Biochemist: The target is protein B9Q02_03930 from Candidatus Marsarchaeota group 1.

Target sequence: MLVVLDALHEITEKQGALLVEFARNVVYAKLEGFELKQKPELNAKGLGAFVTISKNGELRGCMGFVRSKLDLVETVRLASLAAAFEDPRFPPLTKDEFSQVKFELTLLGEPRLLSEFELKNPERHIVIGRDGLLIERGLNAGVLLPQVAVEYQLDATRFLDLTCVKAGLPRGCWKSKGTKVYVFSAKIFEEPS

Starting minibinder: EKKEIFVYEDDDLRVIVERETFPNGWIINRVKVEFEDTPISLESVMRFKEGGDIYAIDPYPRR

Computed backbone of the complex, before any changes:
């Protein structure tokens, strides 16, 4: 059987840094009312991406795509605008705030569906700190990054439960027929301090 | 467009989902999780295209 390598592994630290810089520049261009012409030269496709904007160490916006069929650069552009201006938890980012925020980019590898067998033993098939979770059922979906489980000291069952809750589903819904549970890898790039 | 509200309750939390469905198949789910013992409320907005594609919005429960 041929093992398919995750395209995420091919994204270098330099490429990640360029993408984070691009995310900031997209927001800047929108705030200043001009069209950004320059973009990273990358041909990666099919990676999810989330842009996280923080201010004084606190979340200011975080939006993105779990899966995308678009060019990675276009996915990052859209995620960047969504995080800054379309996150309903916050007002749109302002010019006055722009110098006070820090950008973070999270790239997601292709989600892998967990089988019923794997879900009978989640502690053996979900690696805390490595795996993120995507849970889907009908029109409900939720995503949590790998570092969330570490930050909140969750085991696999609690990580599954919290992801269900994030999706608007009851705790334990990941055991139910019709619920799809995926793991995915992630790679995080931050702006330099 | 159509608005629906779903409420799910558990021992120590309440989940409120406000679903707004638009023409052309866009769906926004706004999820609020209320913890009776914890002052943290989680909100998430998801957009769906017709055919089941997902545009997840927030992978963190930062608040």
């Amino acid at each position: 059987m041929l093992v398919v390598l995750d395209a995420l592994h091919e994204i270098t630290e330099k490429q990640g840094a360029l993408l984070v810089e691009f995310a900031r520049n997209v927001v800047y261009a929108k705030l200043e009312g001009f069209e950004l012409k320059q973009k990273p030269e990358l041909n990666a496709k099919g990676l999810g991406a989330f842009v996280t904007i923080s201010k004084n160490g606190e979340l200011r916006g975080c939006m993105g795509f779990v899966r995308s069929k678009l060019d990675l650069v276009e996915t990052v552009r859209l995620a960047s605008l969504a995080a800054a201006f379309e996150d309903p938890r916050f007002p749109p980012l302002t010019k006055d705030e722009f110098s006070q925020v820090k950008f973070e980019l999270t790239l997601l590898g292709e989600p892998r569906l967990l089988s019923e067998f794997e879900l009978k033993n989640p502690e053996r098939h979900i690696v805390i700190g490595r795996d993120g979770l995507l849970i889907e059922r009908g029109l409900n979906a939720g995503v949590l990054l790998p570092q969330v489980a570490v930050e909140y000291q969750l085991d696999a069952t609690r990580f599954l439960d919290l992801t269900c809750v994030k999706a608007g589903l009851p705790r334990g819904c990941w055991k139910s027929k019709g619920t799809k549970v995926y793991v995915f890898s992630a790679k995080i790039f931050e702006e330099p301090s | 467009e159509k608005k629906e509200i779903f409420v799910y309750e558990d021992d120590d939390l309440r989940v409120i989902v406000e679903r707004e469905t638009f023409p052309n198949g866009w769906i926004i789910n706004r999820v609020k999780v209320e913890f009776e013992d914890t002052p943290i409320s989680l909100e998430s907005v998801m957009r769906f295209k017709e055919g089941g594609d997902i545009y997840a919005i927030d992978p963190y429960p930062r608040r």

Structural biologist: Every structure and effect on binding here is computed, not measured.

Biochemist: Does the binder mutation Arg19Tyr help, hinder, or neither?

Structural biologist: It is predicted to hinder. In strand 2, Arg19 lies against target Leu139 and hydrogen-bonds to Asn140. Tyrosine yields no reliable pose, perhaps because a rigid ring cannot mimic arginine's flexible reach.

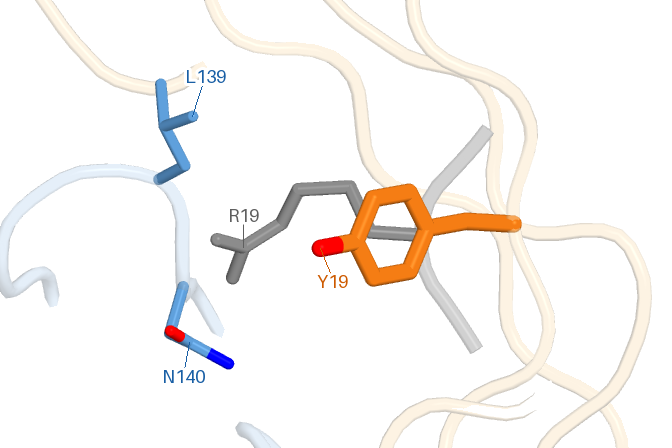
Arg19Tyr near target Leu139 and Asn140, with the old side chain gray, the new orange and target residues blue. The close-ups each come from a single predicted structure, whose polar contacts are dashed; a bond that most other predictions lack is treated as absent in the text.

Biochemist: If I introduce Tyr8Phe and Ile27Arg, does binding go down?

Structural biologist: Yes, the prediction drops. Tyr8 in strand 1 rests on target Gly168, and Ile27 in strand 3 on target Leu139. The variant's placement is uncertain. A charge beside leucine may be unwelcome, but either mutation could be responsible.

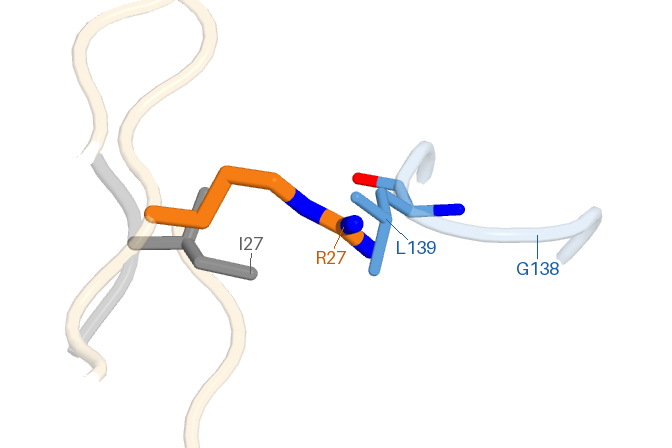
Ile27Arg near target Gly138 and Leu139.

Biochemist: What is the expected effect of Asn29Met?

Structural biologist: Essentially none. This strand 3 position trades a hydrogen bond to target Leu139's backbone for packing against Asn140, Ala141 and Ala167. The exchange seems even, and the starting design remains the parent sequence, our best so far.

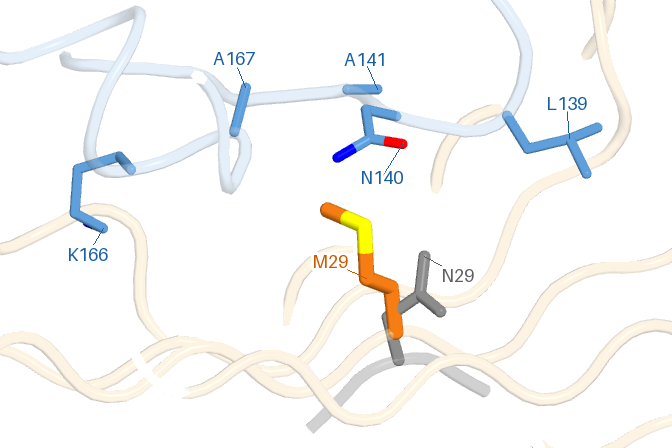
Asn29Met near target Leu139, Asn140, Ala141 and Ala167.

Biochemist: Your verdict on Arg19Tyr with Pro61Ile?

Structural biologist: A predicted hindrance. Pro61, in the binder's tail, touches target Val148 and Tyr152, but the variant docks ambiguously. Arg19Tyr does that alone, so we learn little about isoleucine.

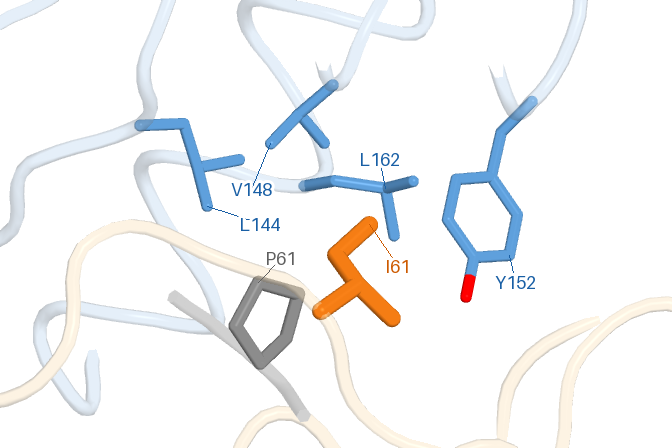
Pro61Ile near target Leu144, Val148, Tyr152 and Leu162.

Biochemist: Does binding fall with Phe48Lys and Pro59Lys?

Structural biologist: Yes, in the model. Phe48 in strand 4 covers target Leu139 and Ala141, while Pro59 in the tail meets target Phe50 and Leu145. No dependable pose emerges, plausibly because both nonpolar patches now face charges.

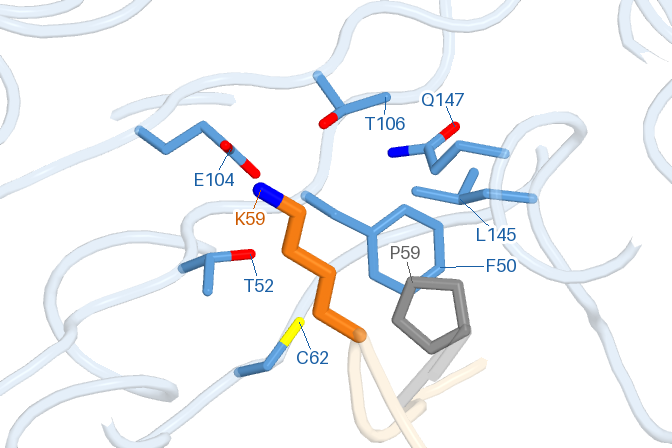
Pro59Lys near target Phe50, Cys62 and Leu145.

Biochemist: What should I expect from Phe35Tyr?

Structural biologist: Stronger predicted binding, so it enters the parent sequence. In its loop, Phe35 has no consistent target contact, and tyrosine only grazes target Leu162 and Arg171. A hydroxyl may suit this edge, but the contacts don't really explain the gain.

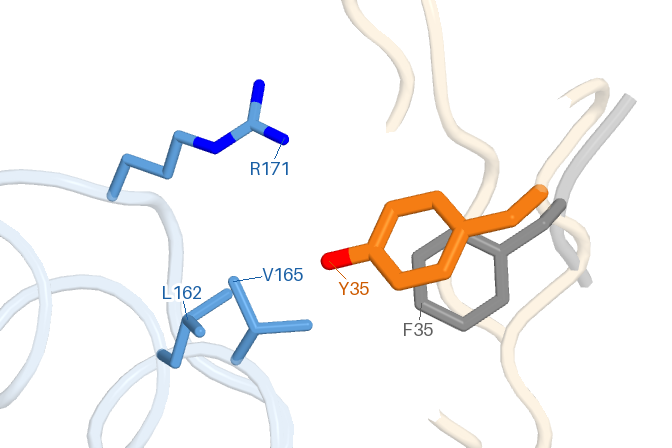
Phe35Tyr near target Leu162, Val165 and Arg171.

Biochemist: Leu13Gln with Ala56Met: help or hindrance?

Structural biologist: A hindrance, computationally. In strand 2, glutamine keeps leucine's contact with target Arg171 and adds a hydrogen bond. In strand 5, where alanine makes only glancing contact, methionine packs against target Met63 and bonds backbone to backbone with Gly64. Binder Val31 leaves target Gly168, but the decline has no clear cause.

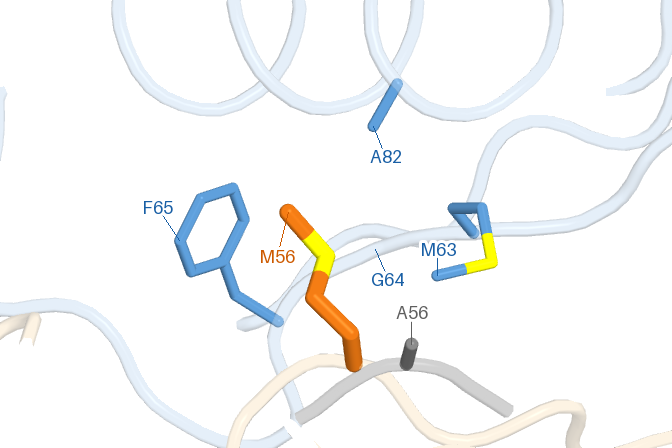
Ala56Met near target Met63, Gly64, Phe65 and Ala82.

Biochemist: If I make Pro39Phe and Pro59Tyr, does binding weaken?

Structural biologist: Yes, sharply, by prediction. Loop residue Pro39 brushes target Tyr152, and Pro59 now sits against target Cys62 and Leu145. The variant finds no convincing placement. Aromatic rings may crowd these sites, or the loops may need proline's stiffness.

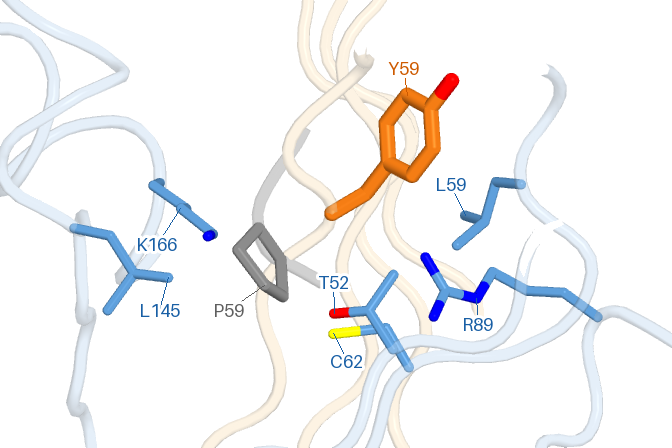
Pro59Tyr near target Cys62, Leu145 and Lys166.

Biochemist: And the expected effect of Arg30Glu with Leu42Lys?

Structural biologist: Weaker predicted binding. Position 30 in strand 3 has no lasting target contact either way. Leu42 in strand 4 packs against target Leu162 and Val165, and lysine loses both, probably suiting that greasy helix poorly. The binder shifts, breaking salt bridges from its Asp10 and Asp58 to target Arg171 and Arg89, respectively.

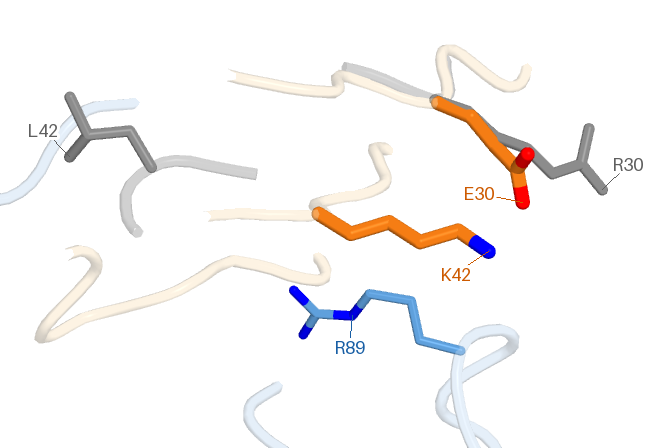
Leu42Lys and Arg30Glu, with target Arg89.

Biochemist: How do you judge Val31Asp with Ile57Tyr?

Structural biologist: A large predicted hindrance, with no trustworthy pose. Val31 in strand 3 touches target Gly168, and Ile57 in strand 5 nestles against target Phe50, Val66 and Val143. Burying a carboxylate or overfilling that hydrophobic site could each explain it.

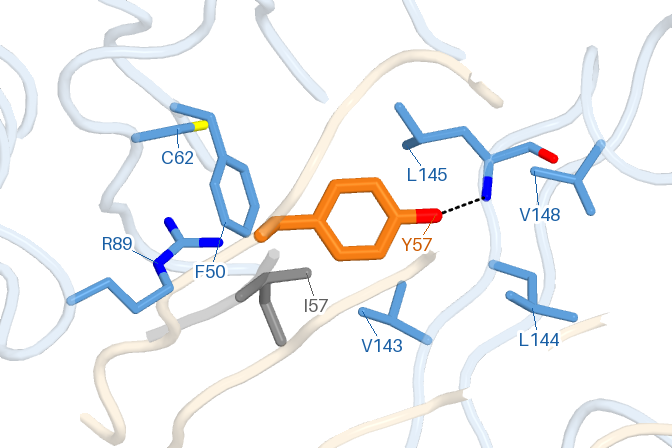
Ile57Tyr near target Phe50, Val143 and Leu145.

Biochemist: With Leu13Gln and Tyr55Asp, does binding go down?

Structural biologist: No, the prediction rises greatly, and both join the parent sequence. Gln13 hydrogen-bonds to target Arg171's side chain and backbone and adds packing on Pro170. In strand 5, Tyr55's hydrogen bonds to target Arg67 and Glu136 vanish, and aspartate merely skims Gly64 and Phe65. The binder repositions, with its Trp26 against target Met63 and Pro88. Shedding the ring may permit this, though neither mutation is tested alone.

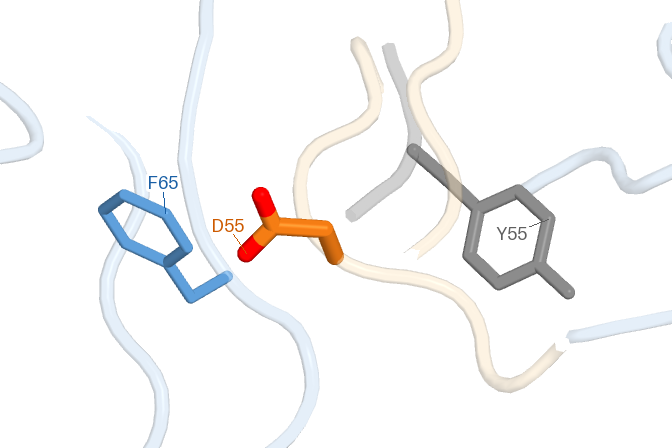
Tyr55Asp near target Phe65.

Biochemist: What is expected of Asp12Glu with Val45Glu?

Structural biologist: Far weaker predicted binding, and an unresolved pose. Loop residue Asp12 hydrogen-bonds through its backbone to target Arg171, and Val45 in strand 4 fits against target Met63, Pro88 and Arg89. Charging that snug site looks more disruptive than lengthening an acid, but this step cannot separate them.

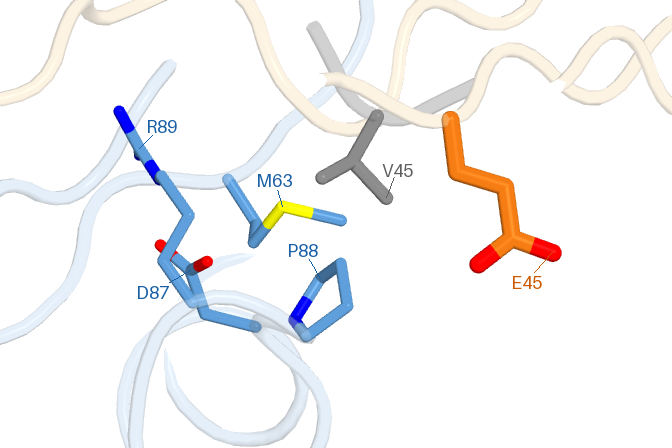
Val45Glu near target Met63, Asp87, Pro88 and Arg89.

Biochemist: Is Val31Ile a help, a hindrance, or neither?

Structural biologist: A predicted help, and it carries forward. Valine by now contacts target Val165, and isoleucine reaches Lys166 as well. The extra carbon probably fills space along that helix, outweighing the hydrogen bonds that binder Asn29 loses.

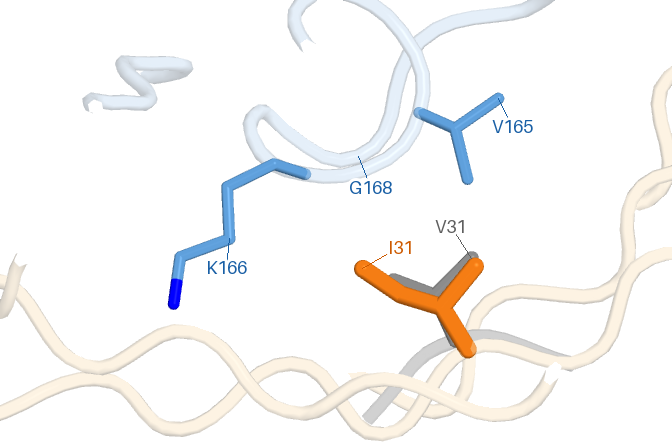
Val31Ile near target Val165, Lys166 and Gly168.

Biochemist: If I add Ala56Met and Pro61Ile, does binding drop?

Structural biologist: No, it is modelled to rise, and both are kept. Met56 extends alanine's contacts with target Met63 and Phe65 to Gly64 and Ala82. Ile61 packs against target Leu144, Val148, Tyr152 and Leu162, a patch proline hardly reaches. Both appear to fill hydrophobic space. Each also features in an earlier losing step, so partners and pose probably matter.

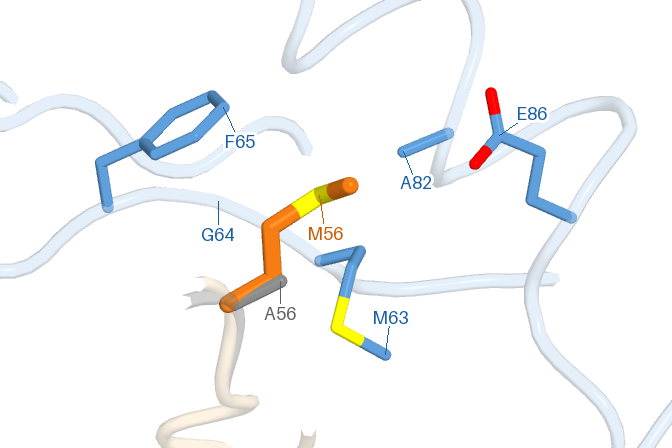
Ala56Met near target Met63, Gly64, Phe65 and Ala82.

Biochemist: What effect do you expect from Arg47Gln?

Structural biologist: Diminished binding, in the model, so the parent sequence stays. Arg47 in strand 4 forms a salt bridge with target Glu86, while neutral glutamine holds no stable contact. The charge probably matters.

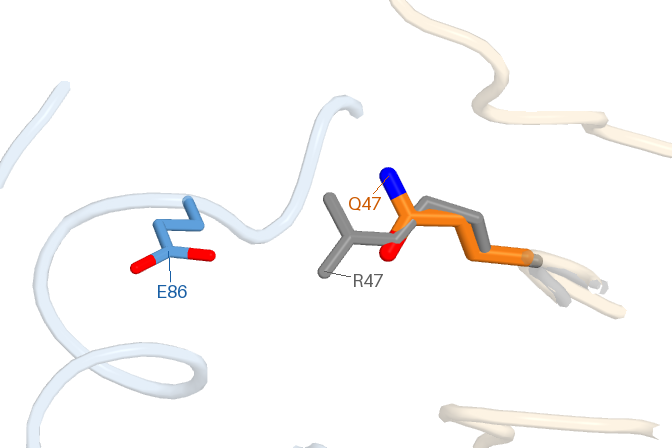
Arg47Gln near target Glu86.

Biochemist: Which design is best overall?

Structural biologist: The one carrying Leu13Gln, Val31Ile, Phe35Tyr, Tyr55Asp, Ala56Met and Pro61Ile. Its modelled interface is confident, and its predicted binding far exceeds the starting design's.

Final sequence: EKKEIFVYEDDDQRVIVERETFPNGWIINRIKVEYEDTPISLESVMRFKEGGDIDMIDPYIRR

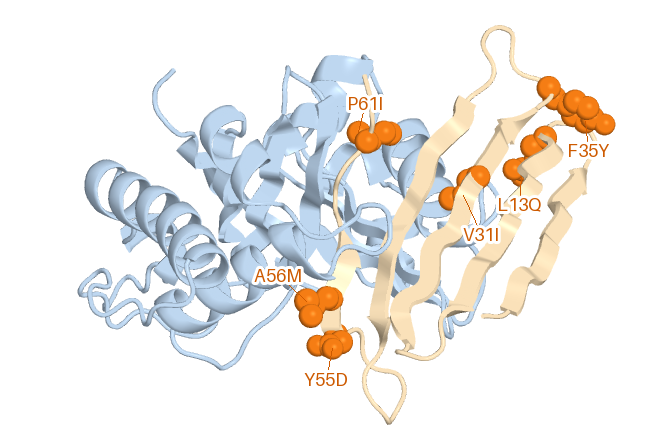
The final complex, target pale blue and binder pale orange, with mutated side chains as orange spheres.

Biochemist: So what does this target want from a binder?

Structural biologist: The predictions favor a hydrophobic core. Binder Trp26, Val45 and Met56 gather around target Met63, while Ile57 and Pro59 cover target Phe50 and Val143, with Ile57 also pairing with target Gly64's backbone. Binder Ile31 suits target Val165 and Lys166, and binder Ile61 the patch around target Val148 and Tyr152.

Around that core, they favor matched polar partners: binder Arg47 for target Glu86, Arg19 for target Asn140, Gln13 for target Arg171, and Asp58 for target Arg89 and Lys166.

They disfavor tyrosine at binder position 19 and glutamine at 47. More tentatively, since the evidence comes from paired mutations, they argue against charges at 27, 31, 42, 45, 48 and 59, and bulky rings at 57 and 59.